Reshaping a nanobody against a PAAR domain-containing protein

The target is a PAAR domain-containing protein from Paraburkholderia bannensis, possibly one domain of it: MRRNVLLQGDKSSAGGVVTQGIQGTFNNGVLLAFLGATVSCPACNTTGYIVPTGPRLAGDLMGKRVALDGDLCACRCSPQPTMRASNSGVARTFDVGALAGLS

The starting binder is a nanobody: QVQLVESGGGLVQAGGSLRLSCAASGLTFSTYTVGWFRQAPGKEREFVAAIYSGWFTHYADSVKGRFTISRDNSKNTQYLQMNSLKPEDTAVYYCAAAERNRFFDVENADYWGQGTQVTVSS

Folding the sequences together gives this model.
Amino acid sequence: MRRNVLLQGDKSSAGGVVTQGIQGTFNNGVLLAFLGATVSCPACNTTGYIVPTGPRLAGDLMGKRVALDGDLCACRCSPQPTMRASNSGVARTFDVGALAGLS
Amino acid sequence: QVQLVESGGGLVQAGGSLRLSCAASGLTFSTYTVGWFRQAPGKEREFVAAIYSGWFTHYADSVKGRFTISRDNSKNTQYLQMNSLKPEDTAVYYCAAAERNRFFDVENADYWGQGTQVTVSS
């Protein structure tokens, strides 16, 4: 299974924009997003944050967990918007069967 | 009947620590977003900490680095370890639970405890 990494500036399905990234990380000059990074959501006029859904590898990057395509925006929208990765150059690849019970 | 019961509140001097507990009956914490809110006198109830998806912890900026939320699924109990307490942390602390993946705020919490008082003296 391959899940692309979200970046600062990536959008949710409701047009929310990721406003934070991991300092010291880059993908073509753009920071990687992380779980808990803030999302400015215009649809519900709240500042939400990225929360995990679905399988992922354990491990931190510089003390943060990277956010992945399909993670959710915890904001006041209902249903909660999905986060959409803009770039496929950085991804997490793993076997879903081996990760049962994570996240 | 769903019941959330907080314990562990009390009086502590600034710089001290407390550990709050919240035991649940009538629901299983592992299937909910769980967490804590607090309300100081004359203030609105505010978010403190939550556990999403059973493992992802998120904290209000005012407590990050000082408070740690955890849970023990075998006891159906969540905990808030509060270190380096400040007088500004004085409040009634509420245990709360909400449907998974919802924005954890006062309007979206489905269940509330009765609250436990935490008082931090200078």
């Amino acid at each position: 299974m391959r899940r692309n990494v979200l970046l600062q500036g990536d959008k949710s399905s409701a047009g929310g924009v990721v406003t934070q990234g991991i300092q010291g990380t880059f993908n073509n000059g753009v920071l990687l997003a992380f779980l808990g990074a803030t999302v400015s959501c215009p649809a519900c006029n709240t500042t939400g944050y990225i929360v995990p859904t679905g399988p992922r590898l354990a491990g931190d990057l510089m003390g943060k967990r990277v956010a992945l395509d399909g993670d959710l925006c915890a904001c006041r929208c209902s249903p909660q918007p999905t986060m959409r990765a803009s770039n496929s150059g950085v991804a997490r690849t793993f076997d879903v069967g081996a990760l049962a019970g994570l996240s | 009947q769903v019941q959330l019961v907080e314990s562990g509140g009390g009086l502590v001097q600034a710089g001290g620590s407390l550990r709050l507990s919240c035991a649940a009956s009538g629901l299983t914490f592992s299937t909910y977003t769980v967490g804590w809110f607090r309300q100081a006198p004359g203030k609105e109830r505010e978010f403190v900490a939550a556990i999403y998806s059973g493992w992802f912890t998120h904290y209000a900026d005012s407590v990050k680095g000082r408070f740690t939320i955890s849970r023990d699924n075998s006891k159906n109990t969540q905990y808030l370890q509060m270190n380096s307490l400040k007088p500004e942390d004085t409040a009634v602390y509420y245990c709360a639970a909400a449907e998974r993946n919802r924005f954890f705020d006062v309007e979206n919490a489905d269940y509330w405890g009765q609250g436990t008082q935490v008082t931090v003296s200078s």

All structures and binding outcomes here are computed predictions, with nothing measured at the bench. Residues are numbered sequentially along each chain, not by an antibody scheme.

The binder starts out resting on its CDR2 and CDR3 loops. In CDR2, Y52 and H58 meet target Y49, while W55 and F56 lie against target L35 and P52. In CDR3, F103 covers target Y49, A74, C75 and R76, and D105 and E107 form salt bridges to that arginine. Each trial alters the best design so far, called the incumbent.

Trial 1. After W55V, does the binder bind more or less avidly?

Prediction: More avidly, it seems. The tryptophan touches target L35, P52, R56 and R65, whereas valine has no lasting partner. Binder S53 and F56 let go of target P52, but F56 and the F104 backbone gain target Y49. Removing bulk may let these loops settle differently. W55V is kept.

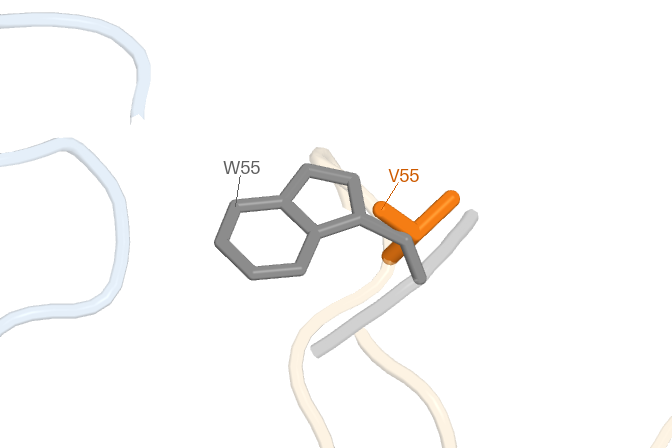
W55V, with the old side chain gray and the new orange; target residues, blue in close-ups, are too distant to appear here. These views use one predicted model apiece and draw its polar contacts as dashes; a bond that most other predictions lack is treated as absent in the text.

Trial 2. Is binding gained or reduced with F103Y?

Prediction: Neither; it is about unchanged. Tyrosine still lies against target A74, C75 and R76, though it loses Y49. The shared aromatic ring probably does most of the work. The incumbent retains F103.

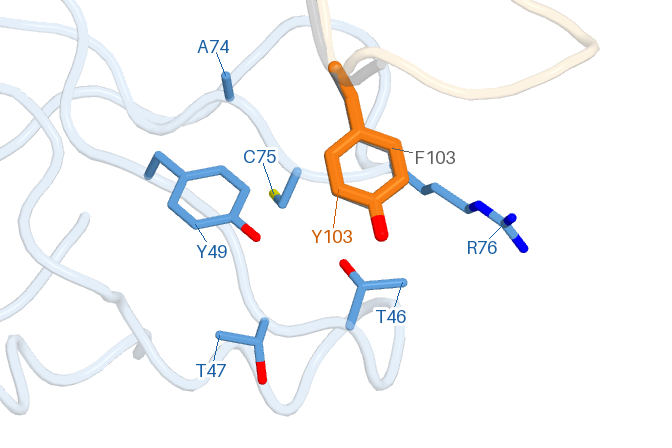
F103Y beside target Y49, A74, C75 and R76.

Trial 3. True or false: with F56T, the binder no longer binds as well as the incumbent.

Prediction: False; it binds better. Phenylalanine leans on target L35, G36 and Y49. Threonine keeps only G36 but hydrogen-bonds to its backbone, which may suit a small hydroxyl side chain better than a ring. The binder shifts, bringing V55 to target F34 and H58 to target T47, while its F103 and F104 leave target Y49. F56T is kept.

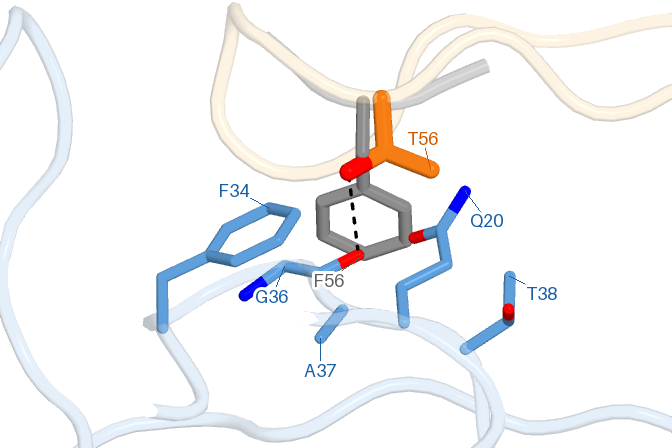
F56T near target F34, G36 and T38.

Trial 4. Would I regret ordering Y52V/F103H?

Prediction: Probably; binding gets far worse. In the incumbent, Y52 touches target Y49, and F103 touches target T46, A74, C75 and R76. The variant cannot be placed reliably, so its contacts are unknown. Polar histidine may be a poor substitute for phenylalanine, but this pair cannot separate the two effects.

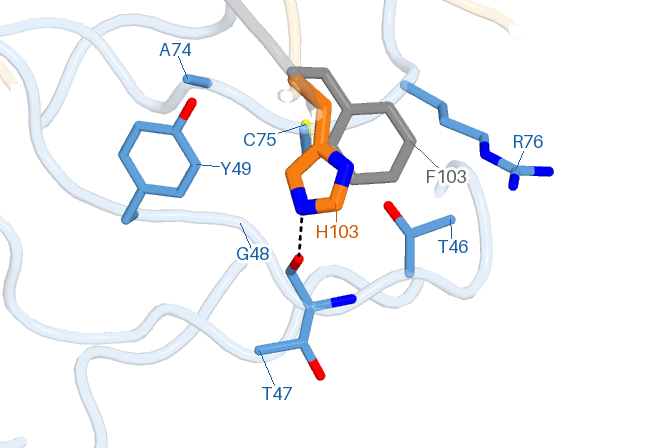
F103H beside target T46, A74, C75 and R76.

Trial 5. After F104Y, does the binder hold on more or less avidly?

Prediction: Far less avidly, it seems. F104, in CDR3, has no stable target contact in the incumbent, yet adding a hydroxyl leaves no dependable binding arrangement. The contacts do not explain this.

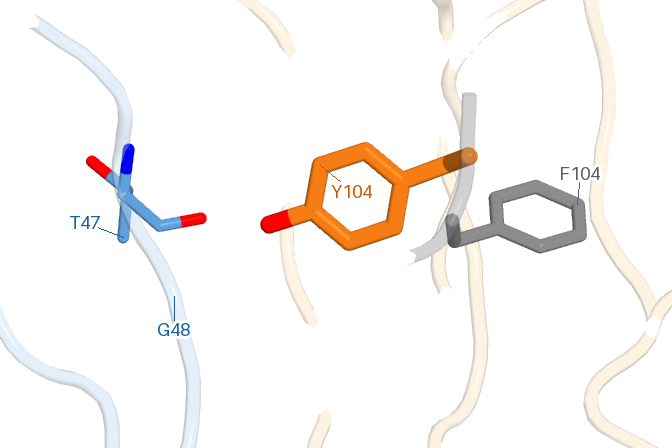
F104Y near target T47 and G48.

Trial 6. Is binding gained or reduced with H58L/D105W?

Prediction: Greatly reduced. Binder H58 rests on target T47 and D105 pairs with target R76; with both replaced, the binder's position becomes uncertain. Losing the charge pair is a plausible cause, though either replacement could be responsible.

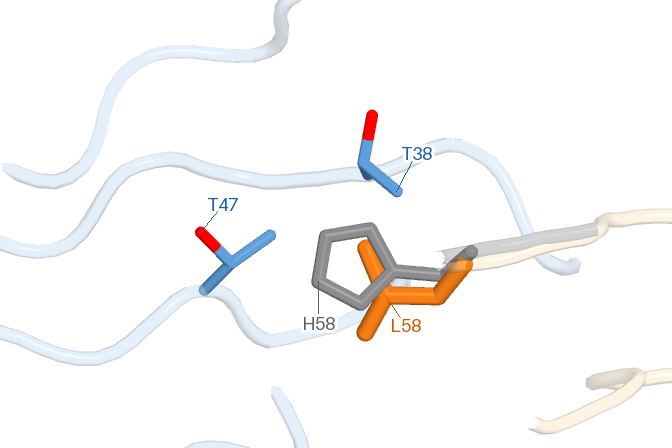
H58L near target T38 and T47.

Trial 7. True or false: with Y52T, binding falls short of the incumbent's.

Prediction: True, by a wide margin. The ring against target Y49 gives way to a short polar side chain, and no convincing complex emerges. Threonine may offer that target ring too little nonpolar surface.

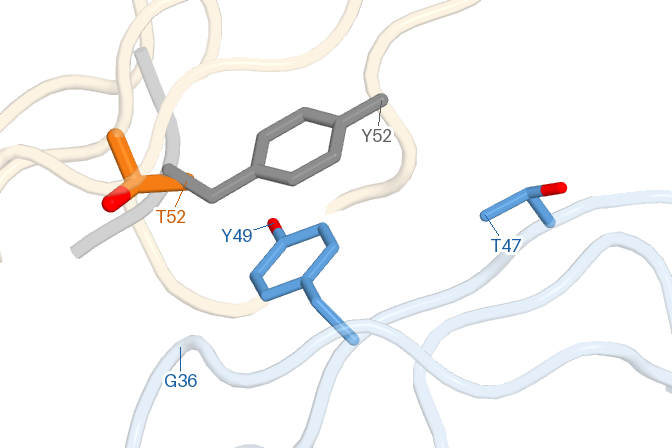
Y52T beside target G36, T47 and Y49.

Trial 8. Is F103I an order I would regret?

Prediction: Probably; binding is much weaker. Isoleucine is hydrophobic too, but the variant finds no reliable placement. The target patch of T46, A74, C75 and R76 appears to prefer a broad, flat ring to a branched chain.

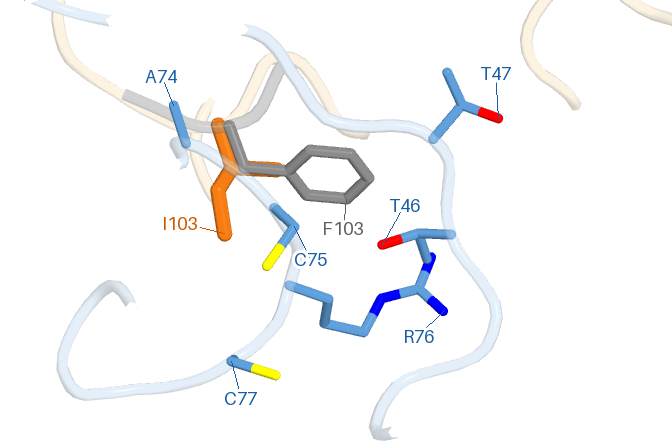
F103I beside target T46, A74, C75 and R76.

Trial 9. After Y52V/N101H, does the binder bind more or less avidly?

Prediction: More avidly, it seems. Valine preserves the contact with target Y49. In CDR3, histidine keeps asparagine's contact with target V51 and backbone hydrogen bond to target Q80, and adds target P52.

CDR2 also resettles. Binder S53 touches target L35 and hydrogen-bonds to the I50 backbone, while binder T56 moves its bond from target G36 to the L35 backbone. Contacts with target F34 and T47 disappear. Both replacements are kept, though neither can take the credit alone. Since Y52V is tolerated here, F103H looks the likelier culprit in trial 4.

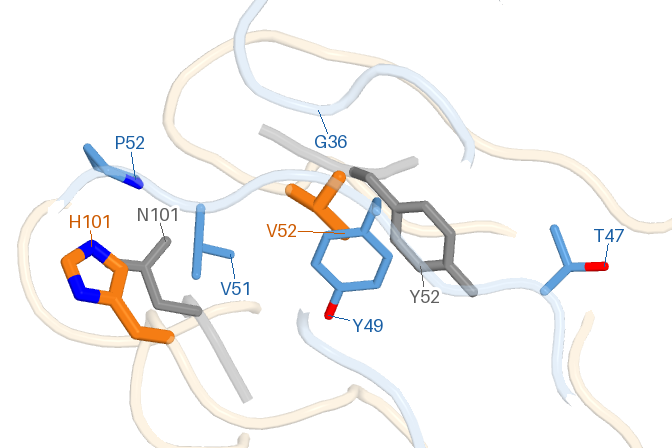
Y52V/N101H with target Y49, V51 and P52.

Trial 10. Is binding gained or reduced with V55W?

Prediction: Neither; it stays about level. Valine has no steady partner, and the restored tryptophan only grazes target R65. The benefit in trial 1 apparently depended on the surrounding residues at that stage. V55 stays.

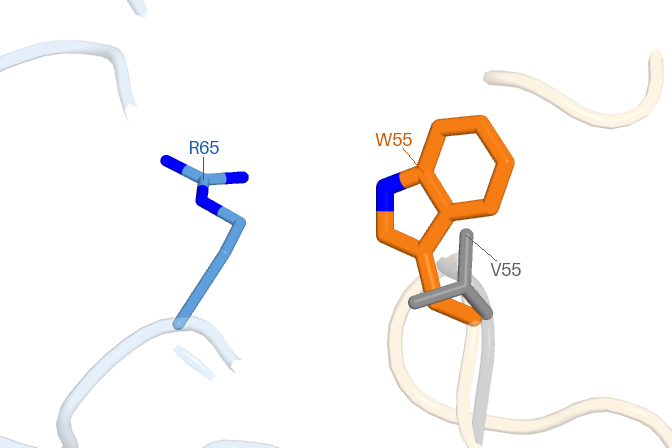
V55W near target R65.

Trial 11. True or false: with H101N/F104Y, the binder no longer matches the incumbent.

Prediction: True; it binds far less well. Binder position 101 still meets target V51, P52 and Q80, and the backbone at 104 still bonds to target Y49, so the contacts offer no explanation. Trial 5 casts suspicion on F104Y.

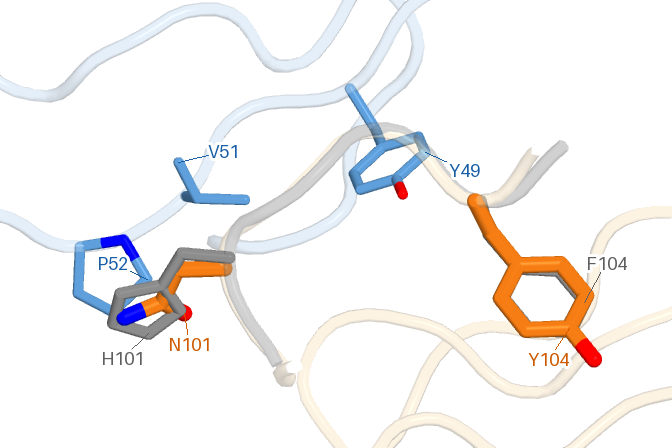
H101N/F104Y with target Y49, V51 and P52.

Trial 12. Would ordering V52Y be cause for regret?

Prediction: Probably; binding gets worse. Both side chains touch target Y49, but tyrosine reverses the CDR2 rearrangement. Binder S53 loses target L35 and I50, T56 bonds to target G36 again, and contacts with target F34 and T47 return. This isolates a benefit of valine, probably that its small size lets neighbouring residues reach the target backbone differently.

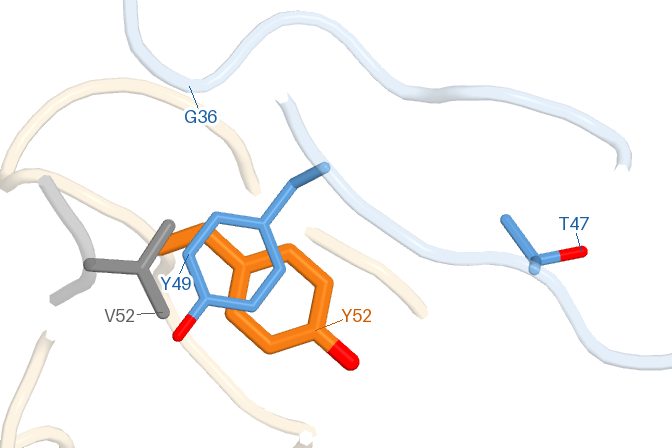
V52Y beside target G36, T47 and Y49.

Trial 13. After V52L, is the target bound more or less avidly?

Prediction: Much less avidly, it seems. Leucine touches target Y49 as valine does, so the contacts alone do not account for the drop. Its longer, differently branched shape may fit poorly.

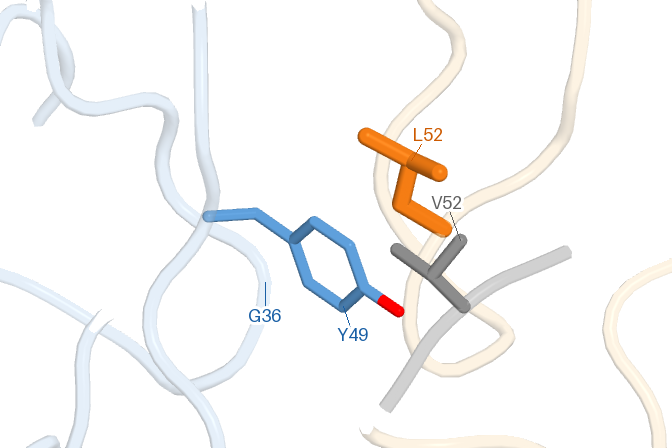
V52L beside target G36 and Y49.

Trial 14. Is binding gained or reduced with V55W/H101N?

Prediction: Neither; it is roughly unchanged. Tryptophan adds contacts with target L35 and R65, while asparagine loses target P52 but keeps V51 and Q80. As V55W alone is neutral, histidine at 101 seems to contribute little. The incumbent stands.

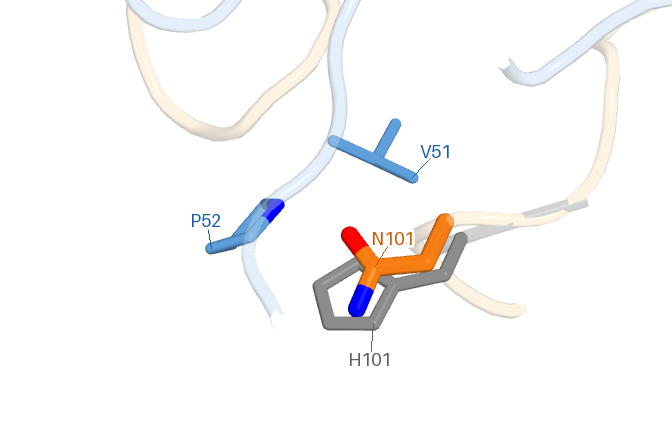
H101N beside target V51 and P52.

Trial 15. True or false: with S53I/D105F, the binder binds less well than the incumbent.

Prediction: True. Isoleucine keeps target L35 and adds V51 and P52, but forfeits serine's hydrogen bond to the I50 backbone. Phenylalanine lies against target R76 in place of the salt bridge. The new packing seems not to repay the lost polar bonds, although each replacement's share is unknown.

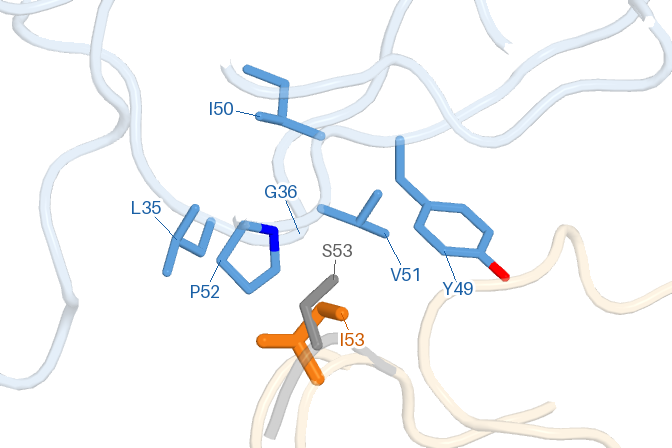
S53I near target L35, I50, V51 and P52.

Trial 16. Would I regret ordering F103D?

Prediction: Probably; binding falls sharply. The ring covering target Y49, A74, C75 and R76 is gone, and no trustworthy complex forms. A negative charge near that arginine apparently cannot stand in for aromatic packing.

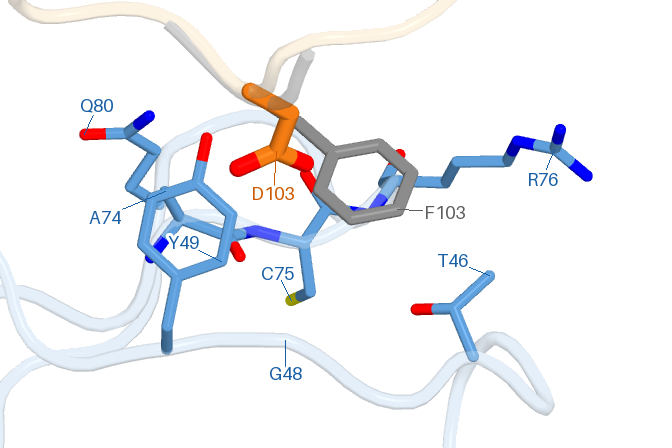
F103D beside target Y49, A74, C75 and R76.

The best design comes from trial 9 and carries Y52V/W55V/F56T/N101H: QVQLVESGGGLVQAGGSLRLSCAASGLTFSTYTVGWFRQAPGKEREFVAAIVSGVTTHYADSVKGRFTISRDNSKNTQYLQMNSLKPEDTAVYYCAAAERHRFFDVENADYWGQGTQVTVSS

It is predicted to bind far better than the start, with moderate confidence in the modelled interface.

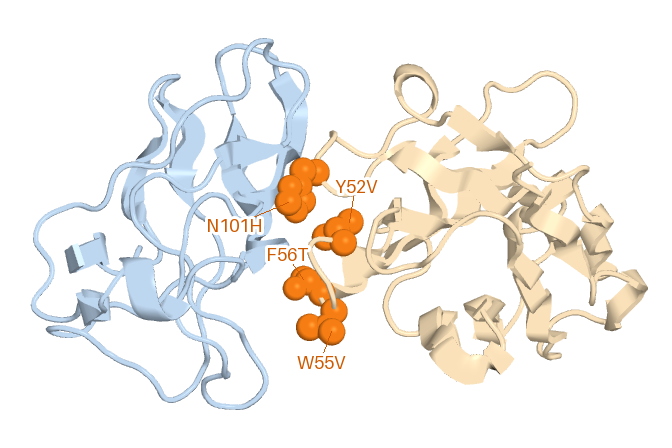
The final complex, with the target pale blue, the binder pale orange and the side chains of Y52V/W55V/F56T/N101H as orange spheres.

For this target, the predictions favor compact side chains in the binder's CDR2: valine at 52 against target Y49, and serine at 53 and threonine at 56 bonding to the target backbone at I50 and L35. Binder H58 adds contacts with target G36 and Y49. In CDR3, they favor phenylalanine or tyrosine at 103 over target A74, C75 and R76, phenylalanine at 104, and aspartate at 105 opposite target R76, with the backbone at 102 and 104 bonding to target Y49. Binder positions 55 and 101 look more forgiving.

The predictions argue against threonine, leucine or tyrosine at 52, isoleucine, aspartate and probably histidine at 103, and tyrosine at 104. They also discourage making S53, H58 or D105 hydrophobic, though that evidence comes only from paired replacements.